# Mutating a helical minibinder against an endonuclease

The target is an endonuclease, an enzyme that cuts within nucleic acid chains; the sequence here may be just one domain.

Target sequence: MPWMQFKPSPVPYVIQHKYKPDFKVSTLQPCGSTKNLLVEVKGYFQEASEASKYIWVREALPPDTELVFIFERPNTACHWLSKRKDGTKQSMAEWAERNGFRWFTLETFKESFPNE

The starting binder, 72 residues long: GEEEDEDATPEQRRRRRLRRQLFKQAAGLAVIIFQLFQLNGGGSPSPETRALYRQFERMLRELRRMKREEDQ

Folding the sequences together gives this model.
Amino acid sequence: MPWMQFKPSPVPYVIQHKYKPDFKVSTLQPCGSTKNLLVEVKGYFQEASEASKYIWVREALPPDTELVFIFERPNTACHWLSKRKDGTKQSMAEWAERNGFRWFTLETFKESFPNE
Amino acid sequence: GEEEDEDATPEQRRRRRLRRQLFKQAAGLAVIIFQLFQLNGGGSPSPETRALYRQFERMLRELRRMKREEDQ
Repeated sequence: MPWMQFKPSPVPYVIQHKYKPDFKVSTLQPCGSTKNLLVEVKGYFQEASEASKYIWVREALPPDTELVFIFERPNTACHWLSKRKDGTKQSMAEWAERNGFRWFTLETFKESFPNE
Repeated sequence: GEEEDEDATPEQRRRRRLRRQLFKQAAGLAVIIFQLFQLNGGGSPSPETRALYRQFERMLRELRRMKREEDQ
């Protein structure tokens, strides 16, 4: 069959995934534009693929939108990671910092409130 | 205290679930209060916002109490 190709070159396709944050906050900037803060509340990451999901979500966000975390126990280990030389694993807070995410506890998020 | 599949008793697992639920509710309230302060433009908060802030502080105290009980 001269018009038929056996084992042709692959063609790419795209699957879109949707992410739903726990909360969304809109803030008005001094310039009059709006910025969005997506807030994810976490106790721990279930597995490596969940942590990787948040990195991909950030890559897909528009420039007026930031994803931040509120951690219940920021010193909880990322359990899928190898132990470091001191016998500990990278914590969720350390993971967030290394990957460029802002993170809070409820106490530190509270510090963003005006005192008066 | 976060691991659901450790050797925790049924009562310990139930308490951890309650604490996690309360934590998420407190986080939601914190976000609402944050939004309200943003809309207020830095002025004095309304009586309604102050009431939410007091509720949030009560939830924080309860969360700290529950965490101490889990940690003994």

The site combines strand residues, including the target's Phe23, Val25, Val41 and Ile70, with a helix bearing Leu106 and Phe109 and a loop bearing Phe113. Around them lie the charged Asp22, Glu72, Arg73, Glu107 and Lys110. The binder meets this surface mainly with its second and third helices.

All structures and outcomes here are computed, not measured. Each trial mutates the best binder so far, called the parent, and is compared with it.

## Trial 1

Q: What does E2A do in the binder's first helix?

A: Computed binding stays about level. Glu2 only grazes the target's Gly43, Tyr44 and Thr76, and alanine makes no lasting contact, so there seems little to lose. The parent stays.

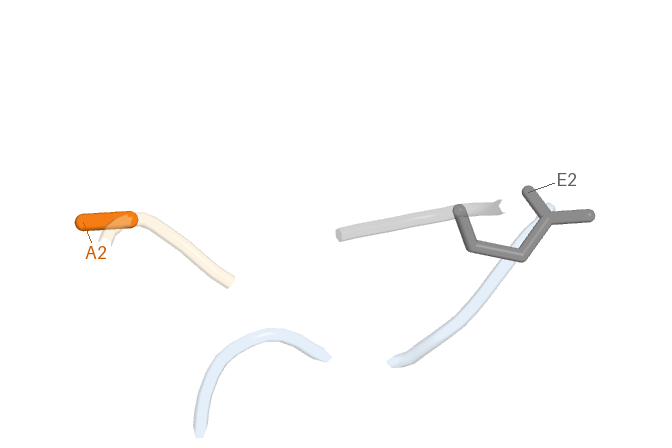
E2A, with the old binder laid onto the new pose, the old side chain gray and the new orange; target residues, blue in close-ups, are too distant to be drawn. These views use one predicted model apiece and draw its polar contacts as dashes; only those that persist from model to model count as bonds in the text.

## Trial 2

Q: How does E57D fare in the third helix?

A: It is predicted to be tolerated. Aspartate is shorter than glutamate but keeps the negative charge and the salt bridge to the target's Lys110. The mutation is not kept.

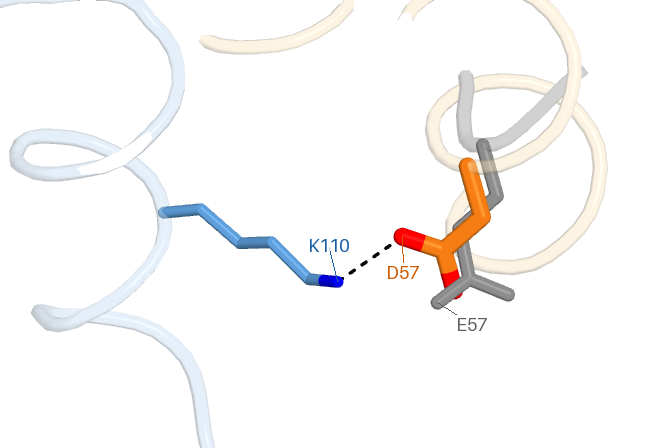
E57D with the target's Lys110.

## Trial 3

Q: What follows from A27F in the second helix?

A: Computed binding goes down sharply. Ala27 rests against the target's Val41, whereas phenylalanine reaches its Phe23, Val39, Ile70, Leu106 and Phe109. Meanwhile, the binder's Val31 loses the target's Val39 and Phe109, and the binder's Phe23 loses Phe71. The ring probably crowds its neighbors out of a close fit, and is dropped.

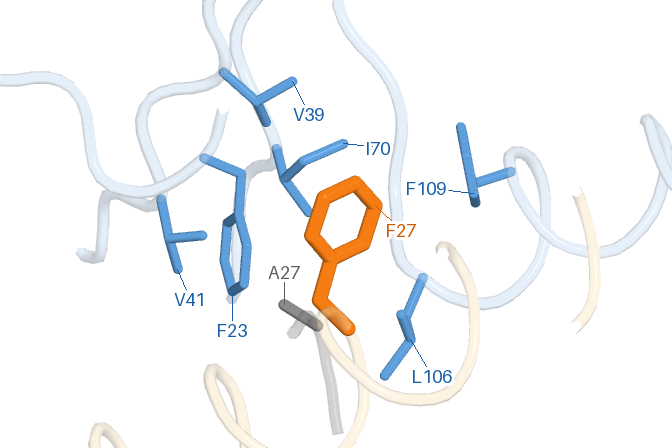
A27F amid the target's Phe23, Val39, Val41, Ile70, Leu106 and Phe109.

## Trial 4

Q: What happens with G28Y+V31L+F56V+E57Y?

A: The set is predicted to be severely damaging, and yields no reliable model of the complex. In the parent, Gly28 skims the target's Phe23, Val31 nestles among its Phe23, Val25, Val39 and Phe109, Phe56 covers Leu106, Lys110 and Phe113, and Glu57 pairs with Lys110. Crowding at 28 and 31, a smaller side chain at 56 or the lost charge could each contribute. None is kept.

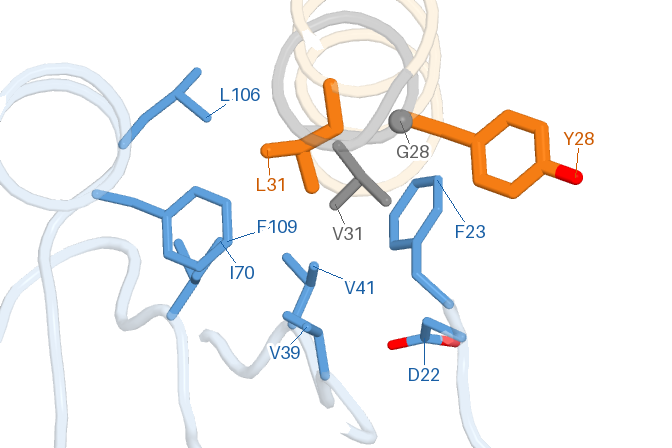
V31L and G28Y with target residues including Phe23, Val39 and Phe109.

## Trial 5

Q: What is the effect of K67M in the third helix?

A: Computed binding goes up. Lys67 holds a positive charge beside the target's positive Arg73. Methionine lies against Glu72 and Arg73, and its backbone hydrogen-bonds to Arg73. Removing repulsion while keeping a long, flexible side chain likely explains the gain, even though the binder's Ala27 and Val31 lose touch with the target's Val41 and Val39, respectively. This becomes the parent.

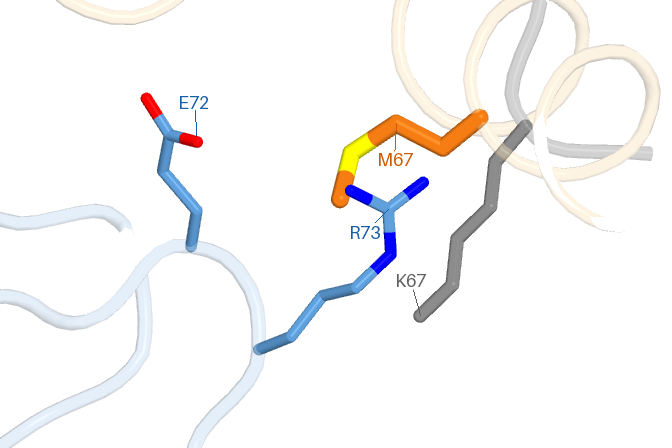
K67M beside the target's Glu72 and Arg73.

## Trial 6

Q: How does the binder respond to F34M+Q35R+E70L+D71E?

A: Computed binding goes down steeply, leaving no trustworthy pose. The parent's Phe34 sits against the target's Val25, Phe109 and Phe113, Gln35 brushes Ser26, and Glu70 and Asp71 both form salt bridges with Arg73. Losing the aromatic ring or the acid at 70 could be costly, but no mutation can be singled out. The set is discarded.

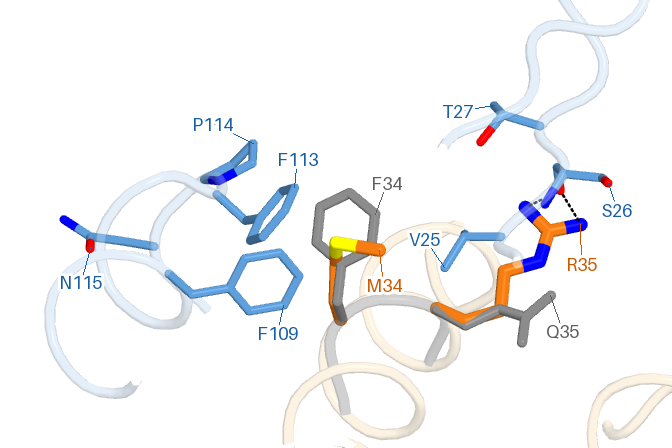
F34M and Q35R with target residues including Val25, Ser26, Phe109 and Phe113.

## Trial 7

Q: What comes of R19M+V31T+Q38E+L60R?

A: Together they are predicted to be highly damaging, with no dependable placement on the target. In the parent, Arg19 pairs with the target's Glu72, Val31 touches its Phe23, Val25 and Phe109, Gln38 meets Thr27, and Leu60 meets Leu106. Putting a hydroxyl at 31 and a charge at 60 against nonpolar surface is a plausible cause, though neither is tested alone. The parent stands.

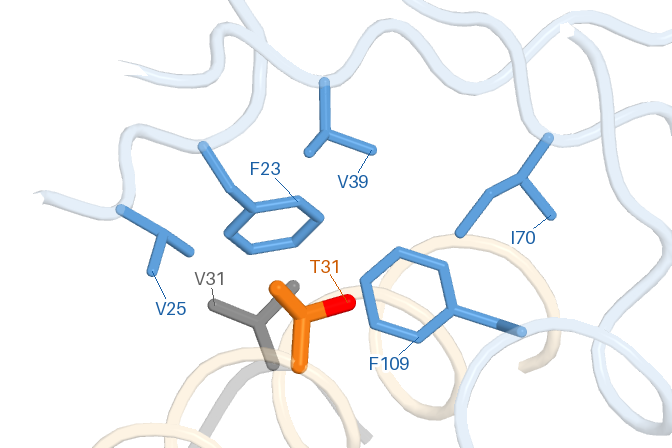
V31T, with the variant laid onto the earlier design's pose, near the target's Phe23, Val25 and Phe109.

## Trial 8

Q: What does F56Y do in the third helix?

A: Computed binding hardly moves. Tyrosine keeps phenylalanine's contacts with the target's Leu106 and Lys110 and adds a hydrogen bond to the Leu106 backbone. That bond may merely repay the cost of taking a hydroxyl out of water. Phe56 stays.

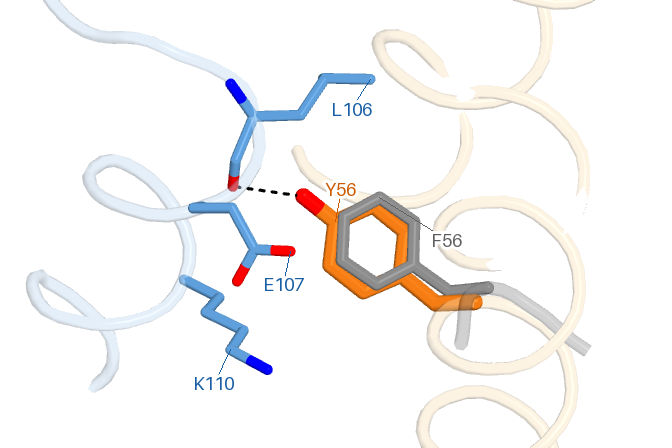
F56Y with the target's Leu106, Glu107 and Lys110.

## Trial 9

Q: How does A26S+F37L+E57D+L63V turn out?

A: The combination is predicted to be advantageous. Ser26 settles against the target's Leu106, which Ala26 only grazed, while Val63 gives up Leu63's faint contact there. Leu37 meets the target's Phe113 and Pro114, and Asp57 pairs with Lys110. Phe37 and Glu57 made these contacts in the starting design, but not steadily in the parent.

The binder's Ala30, Phe34 and Leu60 also gain contact with the target's Phe113, Pro114 and Glu107, respectively, suggesting that both helices sit more snugly. E57D alone changed little earlier, and no single mutation can take the credit. All four pass into the new parent.

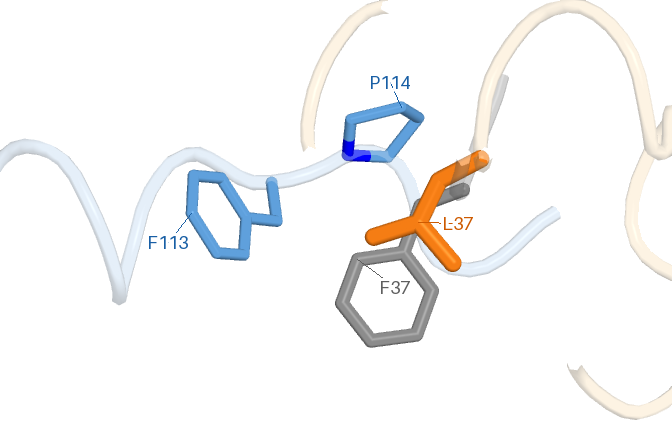
F37L with the target's Phe113 and Pro114.

## Trial 10

Q: What is the result of E2P+Q35H+F56W+M67P?

A: Computed binding goes down by a wide margin. Pro2 keeps the target's Tyr44 and adds His79, and Trp56 adds Phe113 to Leu106 and Lys110. However, His35 retains Val25 without glutamine's hydrogen bond to the target's Ser26 backbone, and Pro67 loses methionine's hold on Glu72 and Arg73.

The binder's Arg68 now approaches the like-charged Arg73, and its Phe23, Ser26 and Ala30 shed contacts. Proline may distort the third helix, although the other mutations could share the blame. None is kept.

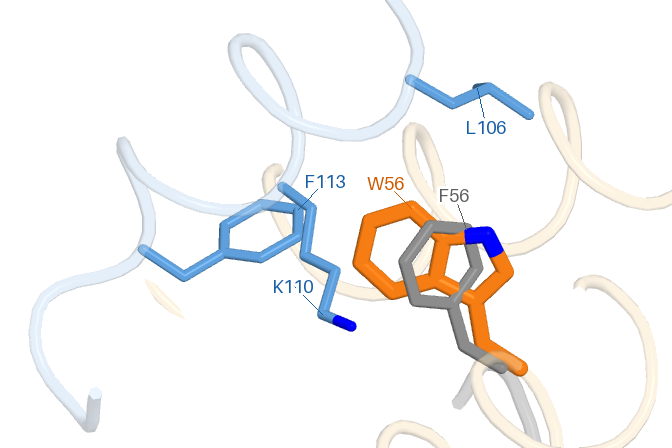
F56W with the target's Leu106, Lys110 and Phe113.

## Trial 11

Q: What about L52M in the third helix?

A: This swap is predicted to be tolerated. Neither nonpolar side chain makes steady contact with the target, which fits the lack of change. Leu52 remains.

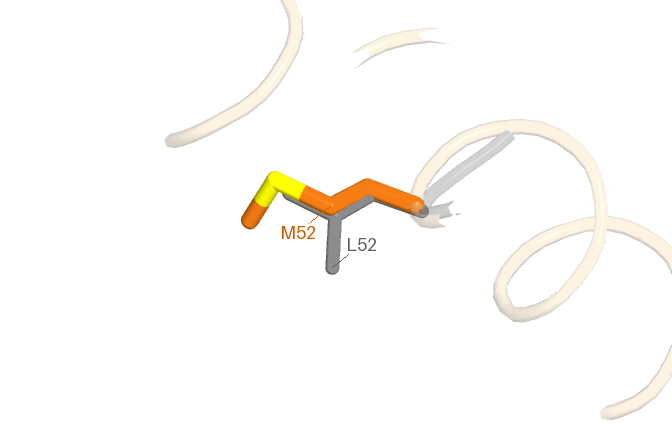
L52M, with no target residue near enough to be drawn.

## Trial 12

Q: What does G1I do at the binder's N-terminus?

A: Computed binding is essentially unchanged. Isoleucine leans on the target's Tyr44, which glycine scarcely reaches, but the binder's Glu2 loses that same residue. One contact seems to replace another, and the parent stays.

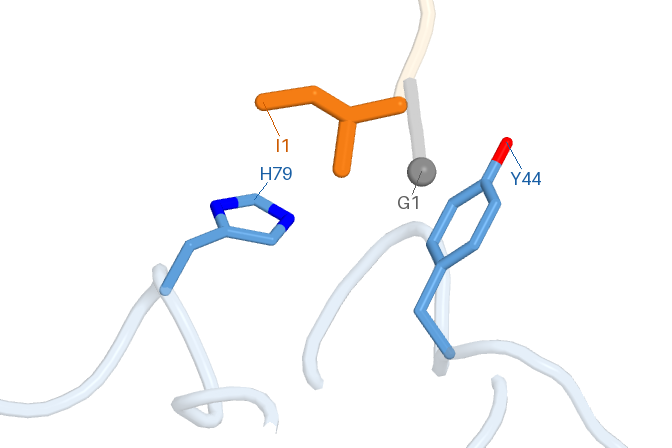
G1I near the target's Tyr44 and His79, with the old binder laid onto the new pose.

## Trial 13

Q: How does G1N+G28A+Q38L+Y53M fare?

A: The set is predicted to be tolerated. Ala28 sits more firmly than glycine on the target's Phe23. Leu38 trades glutamine's hydrogen bonds to the target's Ser26 and Thr27 for nonpolar contact with Pro114. Met53 loses tyrosine's contacts with Lys110 and Phe113, and Asn1 has no steady partner. The binder's Glu2 and Ser26 also slip from Tyr44 and Leu106. Gains may offset losses, or these contacts may matter little. The set is not adopted.

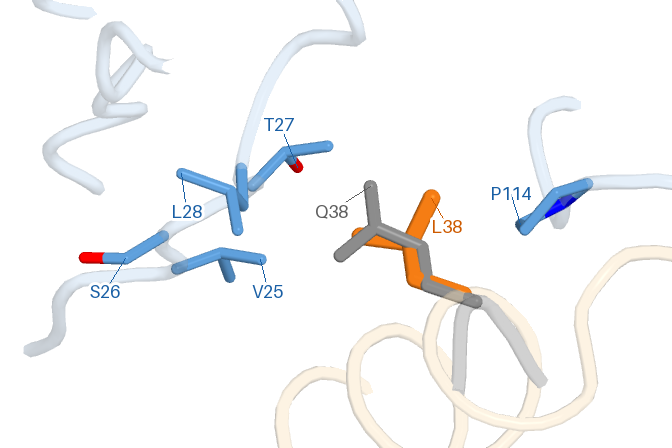
Q38L with target residues including Ser26, Thr27 and Pro114.

## Trial 14

Q: What follows from G1D+E2D+F34Y+D57E?

A: Computed binding holds about steady. Tyr34 keeps phenylalanine's contacts with the target's Val25, Phe109, Phe113 and Pro114, and Glu57 keeps the Lys110 salt bridge, so the chemistry at both is largely conserved. The aspartates let go of the target's Tyr44, and the binder's Ser26 leaves Leu106, at no evident net cost. The parent is retained.

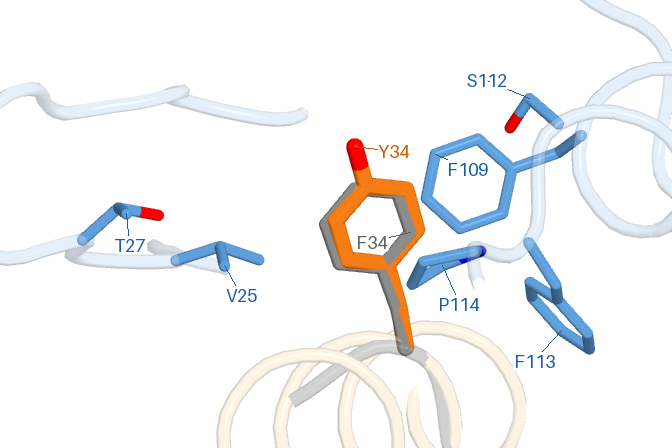
F34Y with target residues including Val25, Phe109, Phe113 and Pro114.

## Trial 15

Q: What does R19M do by itself in the second helix?

A: It is predicted to be tolerated. Arg19 pairs with the target's Glu72 but lies near the like-charged Arg73; methionine only brushes both. The binder's Arg20 takes over the salt bridge and touches Tyr44, which probably compensates. This hints that other mutations drove the loss in trial 7, though that parent differed. Arg19 stays.

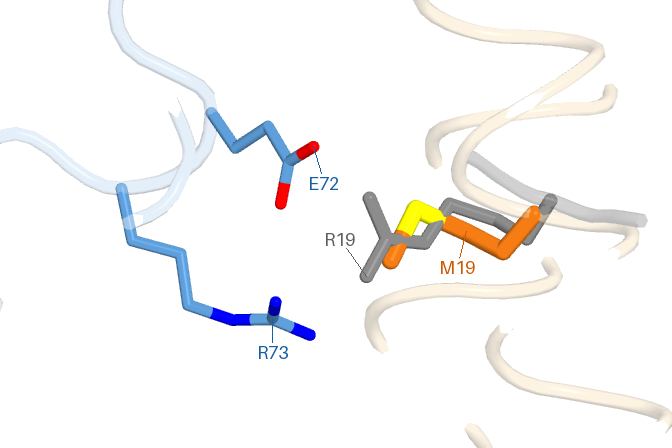
R19M with the target's Glu72 and Arg73.

## Trial 16

Q: What is the effect of Q38S in the second helix?

A: Computed binding barely shifts. Serine still touches the target's Thr27 but lacks glutamine's hydrogen bonds to it and to the Ser26 backbone. As with Leu38, this suggests those bonds contribute little. The mutation is not kept.

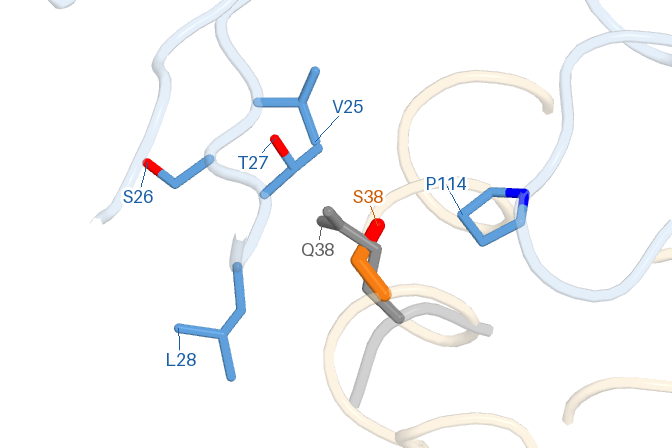
Q38S with target residues including Ser26, Thr27 and Pro114.

## What this target wants from a binder

The best design comes from trial 9 and carries A26S+F37L+E57D+L63V+K67M. Its predicted binding is far better than the starting design's, and its interface is modelled with confidence.

Final sequence: GEEEDEDATPEQRRRRRLRRQLFKQSAGLAVIIFQLLQLNGGGSPSPETRALYRQFDRMLREVRRMMREEDQ

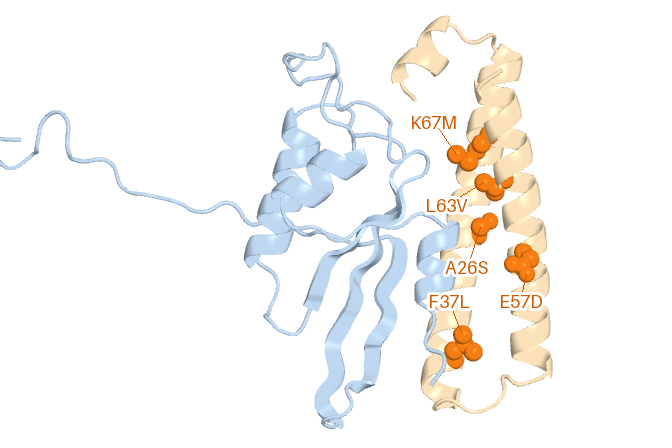
The final complex, with the target pale blue, the binder pale orange and side chains that differ from the start as orange spheres.

The predictions favor a close-fitting nonpolar face. The binder's Phe23 covers the target's Val41, Ile70 and Leu106, while Ala30, Val31, Ile33, Phe34 and Leu37 gather around the target's Phe109 and Phe113. The binder's Phe56 and Leu60 rest on Leu106. Phenylalanine or tyrosine suits binder positions 34 and 56, while 27 appears to need a small side chain.

Around that face, the models favor neutral methionine over lysine at 67, beside the target's Arg73. The best design also keeps complementary charges: Glu70 and Asp71 for Arg73, either acid at 57 for Lys110, and Lys24 and Arg64 for the target's Asp22 and Glu107. Binder positions 1, 2, 19, 38 and 52 accept substitutions with little predicted effect.

The clearest things to avoid are a bulky ring at 27 and a positive charge at 67. Proline at 67, a larger or more polar residue at 31 and arginine at 60 are also suspect, but each appears only alongside other mutations.